# Side-chain swaps in a minibinder against phosphoheptose isomerase

Phosphoheptose isomerase is a bacterial enzyme that helps supply heptose sugars for lipopolysaccharide. The binding site lay mainly along one of its helices, where hydrophobic side chains sat among charged and polar ones.

Target sequence: MEGKKNNEKKNGDKLITNSSTAYEHYTHIAMDYISKSRNNLAKFEKRCIFQVHEIARAAADCLKSSNKILICGNGGSASDSLHIAAELVGRFKMERRALPCISLSENISTITAIGNDYGYDEVFSRQVEAFALPGDLFIGISTSGNSKNVINALRKAREMNIKTVGFCGLSGGTMKDENLCDLLLAVPSGETSRIQEMHILAGHIICKLIEEMMFSGGNK

Starting binder, 64 residues: SKYDLDNMTSDEYQALFTFVYREVLKKDAPDMSAAEIDELLDSINLSSYSPAELKTMIEYVLSL

Co-folded model of the target and the binder:
């Protein structure tokens, strides 16, 4: 491609806007985004790795006991819940038996029926009531820690004595302030897209650790 | 160093882990208050780890 800069200046007040200058601007934006992601990953490594391990151990214990994981979130966090569930039901890195994880964000008929009849704040809590059994684990994903439907699901899980896990951002929000989570992963950012990058990273690490904890040490 | 990381009790490993990890967080997380650091440290169930696991965790924190 064109590698030369187009600095044929200036007839009047242009030319900062030539194609070379625009390319440098967009590349700078992308590089700045990446640089901040590297900084966030360094913070994640230092602050979050032991929490990720605690969560993975709780999840593995749940699955070893023939219980299931319920997981939910909104928007990109709904996608994260679907993604993590697929890694467990299918497989992640190891050939092994299917592991039960249900995303409460996946059934559009259930979500719209509950939303229409009870309000959108109840779309996950009503599914926790329907599906959770003693010994199950519930994971609520909310980048702000304040999503009302996730908060209501965490409250419902606690009322039912279901172990609760929260994924959130730096502030922790209501998830942290009301002690709604037995285990909390508060990743070190306040910006939604960066929080979600670290959440899916944590999800993949947790899936890997679950496989190692359950299957590699004994060839089950 | 002059300390024998191979011959500590579980309590000694837990105390050492807490000390070194607090120092890492104080240095590299200036946005965290002392109370927030204490909360994070308290969330790690150190008594659930074997002495060998605690030693590995300490070595990891020292590499940060």
């Amino acid at each position: 491609m064109e590698g030369k800069k187009n600095n044929e200046k200036k007839n009047g007040d242009k030319l900062i806007t030539n194609s070379s200058t625009a390319y440098e601007h967009y590349t700078h934006i992308a590089m700045d985004y990446i640089s901040k992601s590297r900084n966030n990953l360094a913070k994640f490594e230092k602050r979050c790795i032991f929490q990720v391990h605690e969560i993975a151990r709780a999840a593995a214990d749940c699955l070893k006991s023939s219980n299931k994981i319920l997981i939910c979130g909104n928007g990109g966090s709904a996608s994260d819940s679907l993604h993590i569930a697929a890694e467990l039901v299918g497989r992640f890195k190891m050939e092994r038996r299917a592991l039960p994880c249900i995303s409460l964000s996946e059934n559009i008929s259930t979500i719209t029926a509950i939303g229409n009849d009870y309000g959108y704040d109840e779309v996950f809590s009503r599914q926790v009531e329907a599906f959770a059994l003693p010994g199950d684990l519930f994971i609520g994903i909310s980048t702000s820690g304040n999503s009302k439907n996730v908060i209501n699901a965490l409250r419902k899980a606690r009322e039912m004595n279901i172990k609760t896990v929260g994924f959130c951002g730096l502030s922790g929000g209501t998830m942290k302030d009301e002690n709604l989570c037995d285990l909390l992963l508060a990743v070190p950012s306040g910006e939604t897209s960066r929080i979600q990058e670290m959440h899916i990273l944590a999800g993949h690490i947790i899936c890997k650790l679950i496989e190692e904890m359950m299957f590699s040490g004994g060839n089950k | 160093s002059k300390y024998d990381l191979d011959n500590m009790t579980s309590d000694e490993y837990q105390a050492l882990f807490t000390f070194v990890y607090r120092e890492v967080l104080k240095k590299d997380a200036p946005d965290m208050s002392a109370a927030e650091i204490d909360e994070l440290l308290d969330s790690i169930n150190l008594s659930s780890y074997s002495p060998a696991e605690l030693k590995t965790m300490i070595e990891y924190v020292l590499s940060l």

At the outset, the binder's Phe17, Tyr21, Ile44, Met57, Tyr60 and Val61 gathered around target Phe50, while acidic binder residues paired with target Lys46, Arg47 and Lys176. All structures and binding outcomes here were computational estimates, and none was measured. Each round made one or two swaps in the parent sequence, meaning the best design up to that point.

## Round 1: p.Asp31Leu

Asp31, in a binder loop, formed a salt bridge with target Arg47. With leucine in its place, the target was predicted to be held about as tightly, and the parent sequence was kept. Leu31 lay against target Lys43, and binder Asp28 lost its bridge to target Lys46. New packing by binder Val24 and Tyr60 may have offset the missing charge pairs.

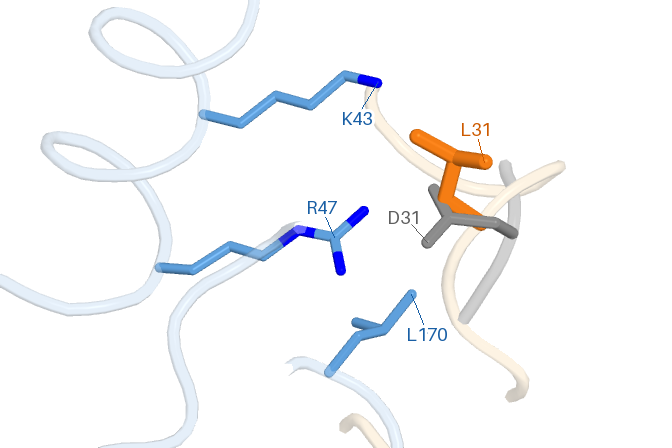
The p.Asp31Leu swap near target Lys43, Arg47 and Leu170, with the old side chain gray, the new one orange and target residues blue. Dashes in these pictures mark polar contacts in a single prediction; a bond that most other predictions lack is treated as absent in the text.

## Round 2: p.Leu40Lys

Leu40, in the binder's second helix, rested against target Arg47. The lysine variant outperformed the parent sequence in predicted binding and replaced it. Lys40 hydrogen-bonded to the backbone of target Arg47 and, through its own backbone, to target Gln51. Binder Asp28 also engaged that arginine, although Glu39 lost its bridge to target Lys176. A flexible chain with a polar tip probably suited this polar spot better than leucine.

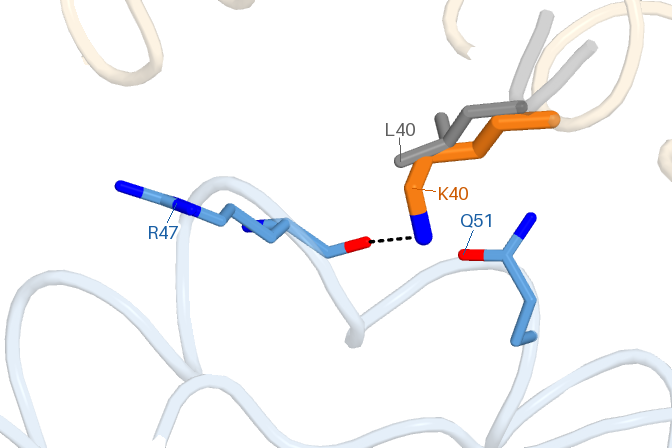
The p.Leu40Lys swap beside target Arg47 and Gln51.

## Round 3: p.Lys40Tyr/p.Ser43Thr

Binder Lys40 bonded to target Arg47 and Gln51, and Ser43, a turn along the helix, also bonded to Gln51. The predicted effect of the pair on affinity was detrimental, and it was dropped. Tyr40 kept the bond to the arginine's backbone but only packed against Gln51, while Thr43 preserved serine's bond. Binder Asp28 lost its bridge to target Arg47. Neither swap could be blamed individually from this round.

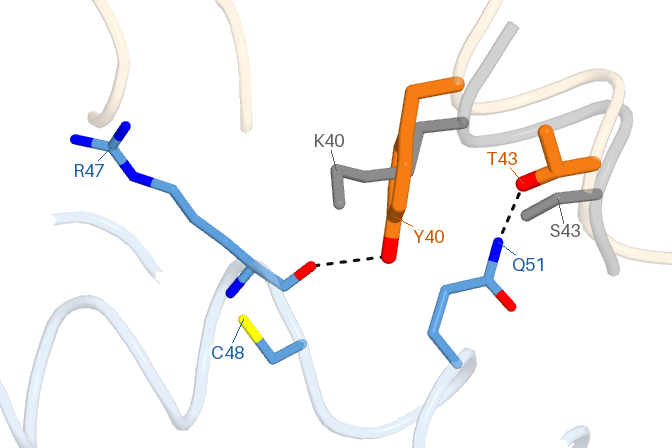
The p.Lys40Tyr/p.Ser43Thr swaps with target Arg47, Cys48 and Gln51.

## Round 4: p.Phe17Ala/p.Glu36Gln

Phe17, in the binder's first helix, packed against target Phe50, and Glu36, in the second, paired with target Lys176. With both swapped, the target was expected to be held far more weakly, and the variant was discarded. No reliable bound arrangement emerged. An aromatic contact and a charge had been removed together, so either or both could have been responsible.

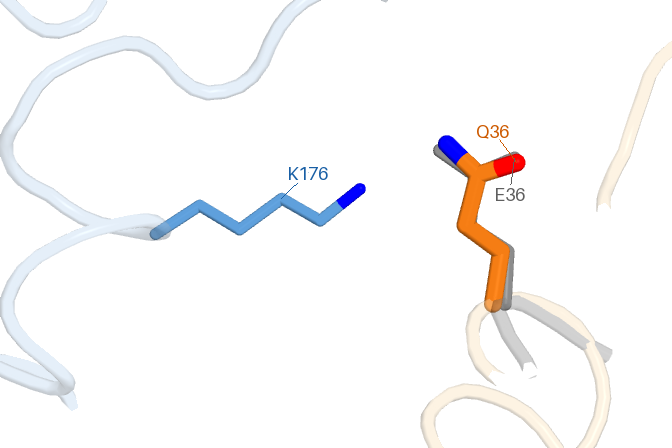
The p.Glu36Gln swap near target Lys176, with the variant superimposed on the parent's pose.

## Round 5: p.Asp42Asn

Asp42, in the binder's second helix, had no lasting contact with the target. The asparagine variant roughly matched the parent sequence in modelled binding and was not retained. Asn42 found no partner either, so the charge here apparently mattered little.

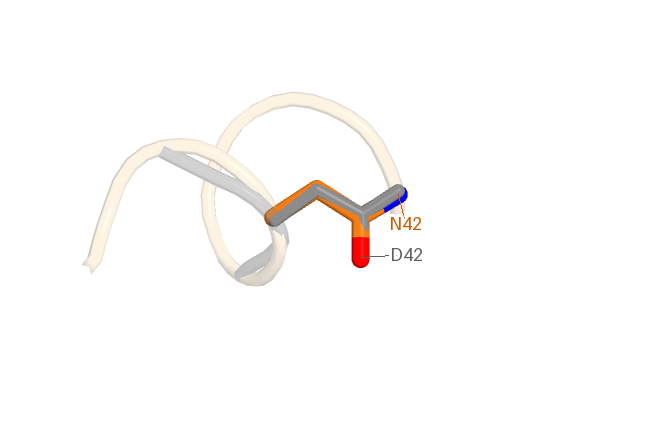
The p.Asp42Asn swap, with no target residue near enough to draw.

## Round 6: p.Leu64Gln

Leu64, the binder's last residue, lay against target Glu45 and Lys46. The computed effect of glutamine on affinity was unfavorable, so leucine stayed. Gln64 touched only the lysine. Charged side chains have nonpolar stems, and a polar amide probably covered these less well.

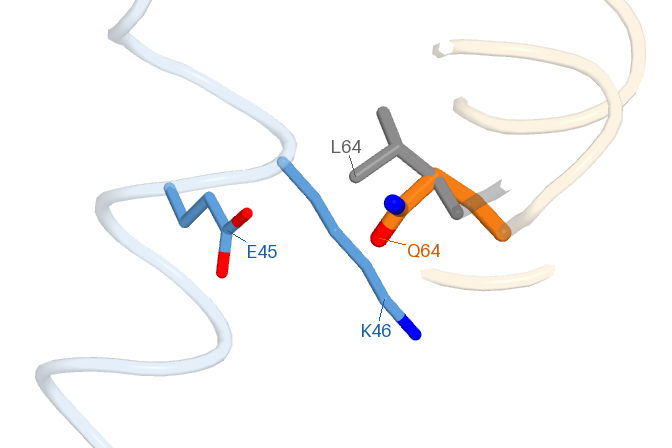
The p.Leu64Gln swap beside target Glu45 and Lys46.

## Round 7: p.Asn45Leu

Asn45, in the loop after the binder's second helix, only grazed target Glu54 and Arg57. With leucine there, a weaker hold was predicted, and the swap was rejected. Leu45 just brushed Glu54. Such faint contacts did not explain the loss, though asparagine may have better suited the loop's shape or charged surroundings.

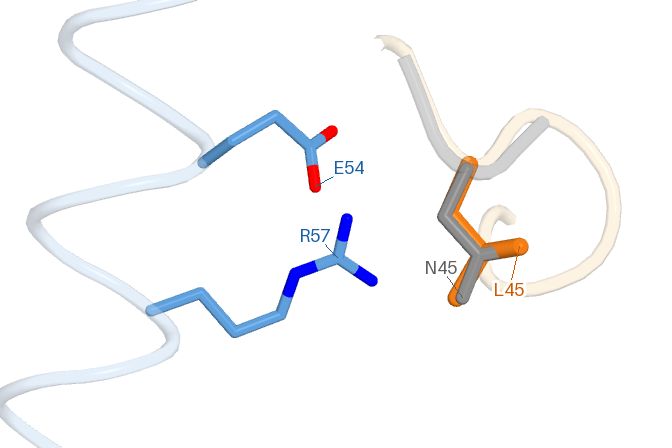
The p.Asn45Leu swap near target Glu54 and Arg57.

## Round 8: p.Leu25Phe

Leu25, in the binder's first helix, leaned on target Arg47. The phenylalanine variant fell far below the parent sequence in predicted binding and was set aside. It could not be placed on the target with confidence. The larger, rigid ring may have crowded the arginine or the binder's own helices.

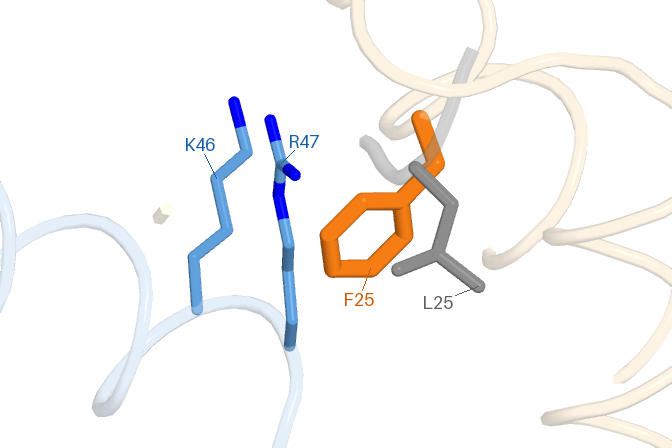
The p.Leu25Phe swap near target Lys46 and Arg47.

## Round 9: p.Leu64His

The binder's terminal leucine, still against target Glu45 and Lys46, next became histidine. The expected effect on affinity was severely detrimental, and leucine again remained. No dependable complex was obtained. As with glutamine, polarity seemed unwelcome here, although the size of the loss went unexplained.

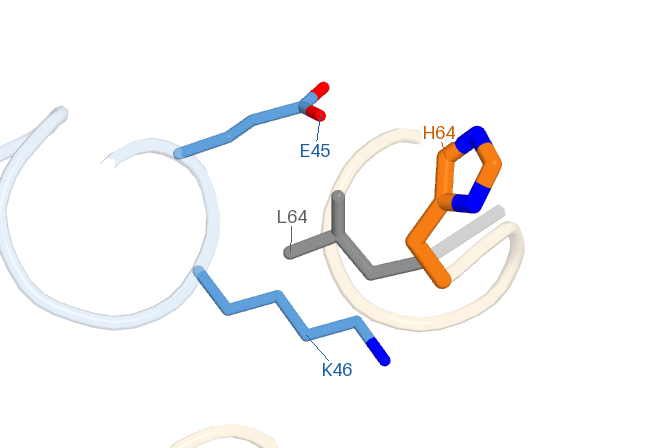
The p.Leu64His swap near target Glu45 and Lys46.

## Round 10: p.Leu64Trp

The same leucine, packed on target Glu45 and Lys46, was swapped for tryptophan. The target was predicted to be held more tightly, and this variant became the parent sequence. Trp64 kept both contacts and extended to target Ile49 and Phe50. Its broad, mostly nonpolar ring probably covered the hydrophobic patch as leucine, glutamine and histidine could not. That apparently outweighed losses elsewhere, including the bridge from binder Asp28 to target Arg47.

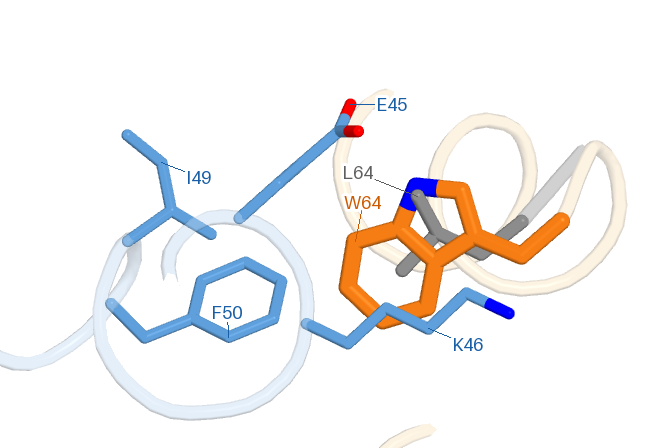
The p.Leu64Trp swap with target Glu45, Lys46, Ile49 and Phe50.

## Round 11: p.Lys40Trp/p.Ser43Asn

Binder Lys40 packed on target Arg47 and bonded to its backbone, and both Lys40 and Ser43 bonded to target Gln51. The double variant underperformed the parent sequence in computed binding and was dropped. Trp40 kept the arginine contacts and reached target Ala186, while Asn43 merely skimmed target Gln51 and Glu54. Losing both bonds to Gln51 was a plausible cause, though the swaps were not separated.

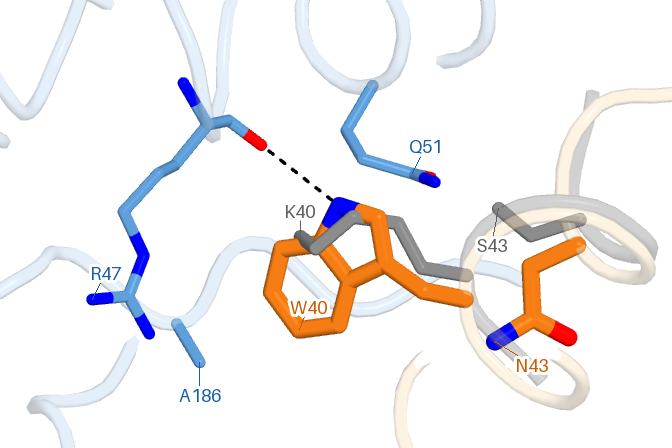
The p.Lys40Trp/p.Ser43Asn swaps with target Arg47, Gln51 and Ala186.

## Round 12: p.Lys40Tyr

Binder Lys40, linking target Arg47 and Gln51, was now swapped alone. The predicted effect on affinity was adverse, so lysine stayed. Tyr40 again bonded to the arginine's backbone but traded the hydrogen bond with Gln51 for packing. That bond was missing with leucine, tyrosine and tryptophan alike, suggesting that slender lysine let the binder's backbone sit more favorably.

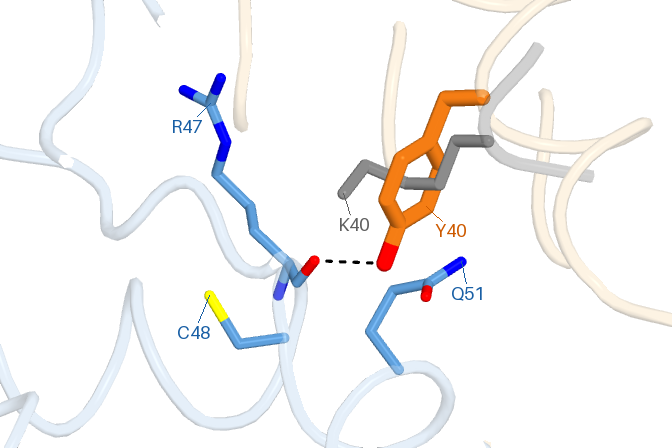
The p.Lys40Tyr swap with target Arg47, Cys48 and Gln51.

## Round 13: p.Tyr21Gln/p.Asp28Trp

In the binder's first helix, Tyr21 packed on target Phe50 and bonded to the backbone of target Lys46, while Asp28 formed a salt bridge with that lysine. With both swapped, a far weaker hold was expected, and the variant was discarded. Its position on the target was uncertain. The missing tyrosine ring, the lost charge and tryptophan's bulk could each have contributed.

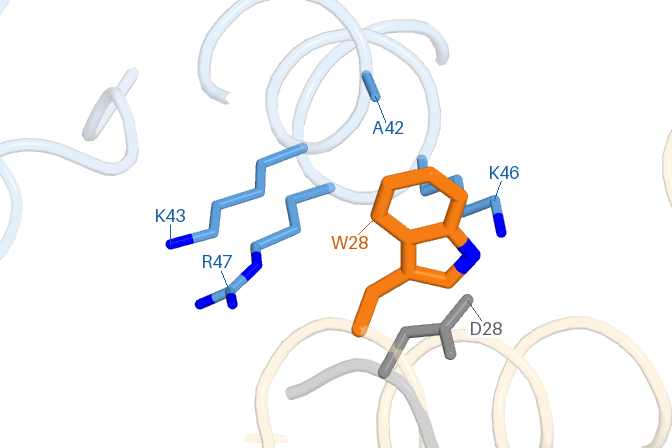
The p.Asp28Trp swap near target Ala42, Lys43, Lys46 and Arg47, with the variant superimposed on the parent's pose.

## Round 14: p.Glu53Asn

Glu53, in the binder's third helix, made only glancing contact with target Arg57. The asparagine variant paralleled the parent sequence in predicted binding and was not adopted. Asn53 had no persistent partner, so the original contact had probably contributed little.

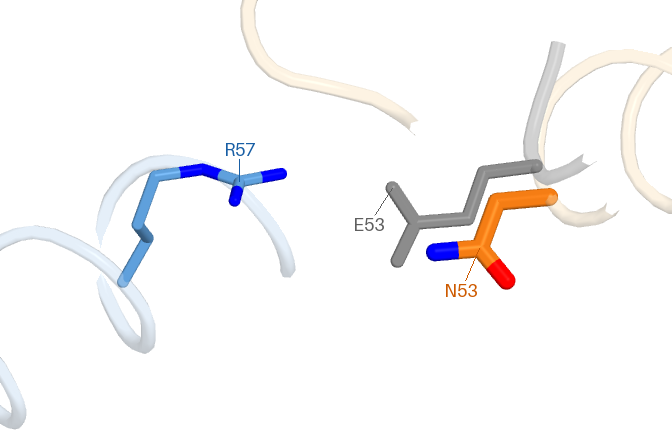
The p.Glu53Asn swap near target Arg57.

## Round 15: p.Glu36Asp/p.Glu39Leu

In the binder's second helix, Glu36 formed a salt bridge with target Lys176, which Glu39 scarcely reached. The modelled effect on affinity was beneficial, and both swaps entered the parent sequence. Asp36 kept the bridge, while Leu39 made no regular target contact. The contacts did not explain the gain. A shorter acid might have steadied the bridge, or leucine the helix, but neither was tested alone.

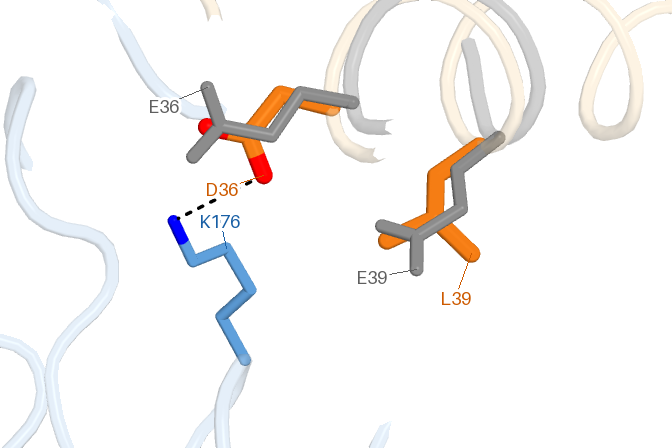
The p.Glu36Asp/p.Glu39Leu swaps near target Lys176.

## Round 16: p.Phe17His

Binder Phe17 belonged to the cluster around target Phe50. With histidine there, the target was predicted to be held less tightly, so phenylalanine was kept. His17 still touched Phe50, while binder Lys40 stopped packing on target Gln51. A smaller, more polar ring was probably a poorer partner in this hydrophobic cluster.

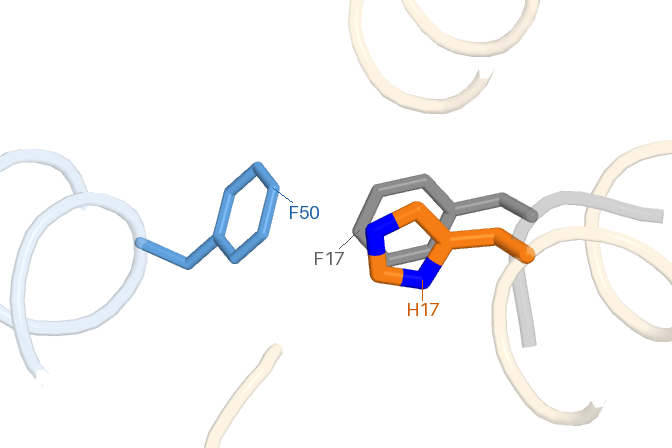
The p.Phe17His swap beside target Phe50.

## Round 17: p.Met32Glu

Met32, in the loop after the binder's first helix, by now made only slight contact with target Arg47. The glutamate variant surpassed the parent sequence in computed binding and took its place. Glu32 formed a salt bridge with the arginine and packed on target Leu170. Binder Leu25, Asp31 and Asp36 also gained packing, though Trp64 left target Glu45. Turning a marginal contact into a charge pair probably helped seat the loop.

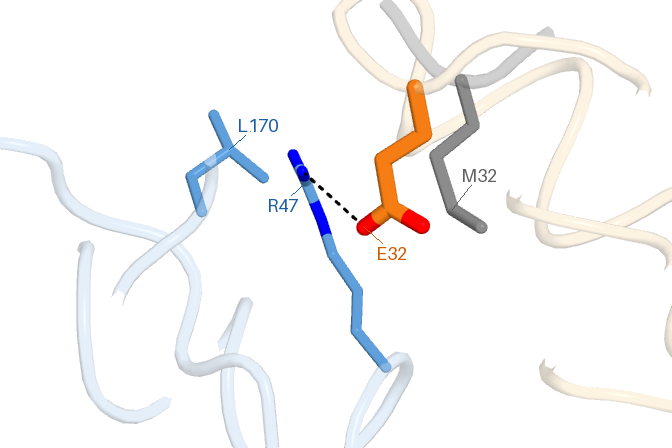
The p.Met32Glu swap with target Arg47 and Leu170.

## Round 18: p.Tyr21Arg

Binder Tyr21, resting on target Phe50 and bonded to the backbone of target Lys46, was swapped for arginine. The predicted effect on affinity was strongly detrimental, and tyrosine stayed. Arg21 still touched Phe50 but bonded instead to target Gln51 and the backbone of Arg47, and binder Asn45 lost its backbone bond to target Glu54. The new bonds probably could not repay the loss of an aromatic ring, also absent with glutamine, or the cost of a positive charge in the hydrophobic cluster.

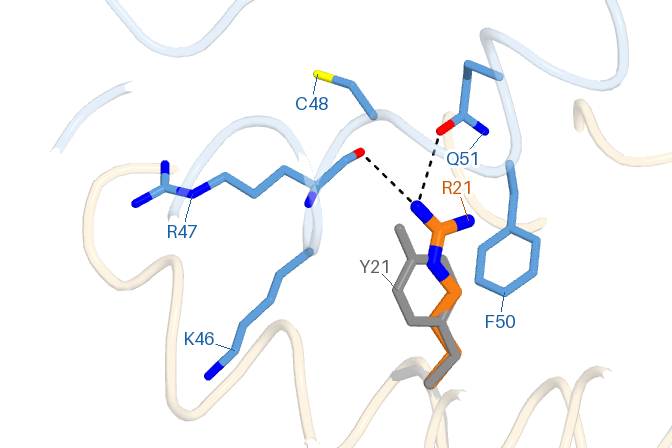
The p.Tyr21Arg swap with target Lys46, Arg47, Cys48, Phe50 and Gln51.

## The resulting design

The best design overall came from round 17 and carried p.Met32Glu/p.Glu36Asp/p.Glu39Leu/p.Leu40Lys/p.Leu64Trp. Its predicted binding was far better than that of the starting binder, and its interface was modelled with confidence.

Final sequence: SKYDLDNMTSDEYQALFTFVYREVLKKDAPDESAADIDLKLDSINLSSYSPAELKTMIEYVLSW

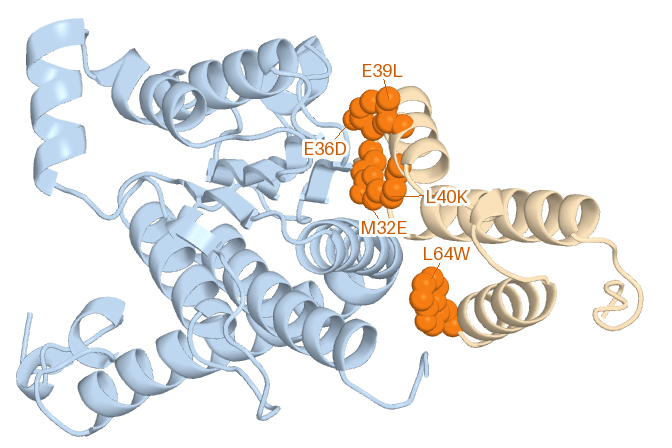
The whole final complex, with the target pale blue, the binder pale orange and side chains that differ from the start as orange spheres.

## What the predictions favored at this site

The predictions favored a hydrophobic, largely aromatic cover over target Ile49 and Phe50. Binder Phe17 and Tyr21 were best left intact, and tryptophan was the preferred residue among those tried at position 64. Binder Ile44, Met57, Tyr60 and Val61 completed the cover but were never varied.

Around that center, the favored design offered acids to the target's positive charges: Asp28 to Lys46, Asp31 and Glu32 to Arg47, and Asp36 to Lys176. Binder Lys40 supplied hydrogen bonds to target Arg47 and Gln51, with Ser43 also bonding to Gln51. The binder loop bearing Asn45, Ser48 and Tyr49 added bonds to target Glu54 and Arg57. Binder positions 31, 42 and 53 each tolerated the one swap tried.

The predictions argued against histidine at binder position 17, arginine at 21, glutamine or histidine at 64, leucine at 45, and aromatic bulk at 25 or 40.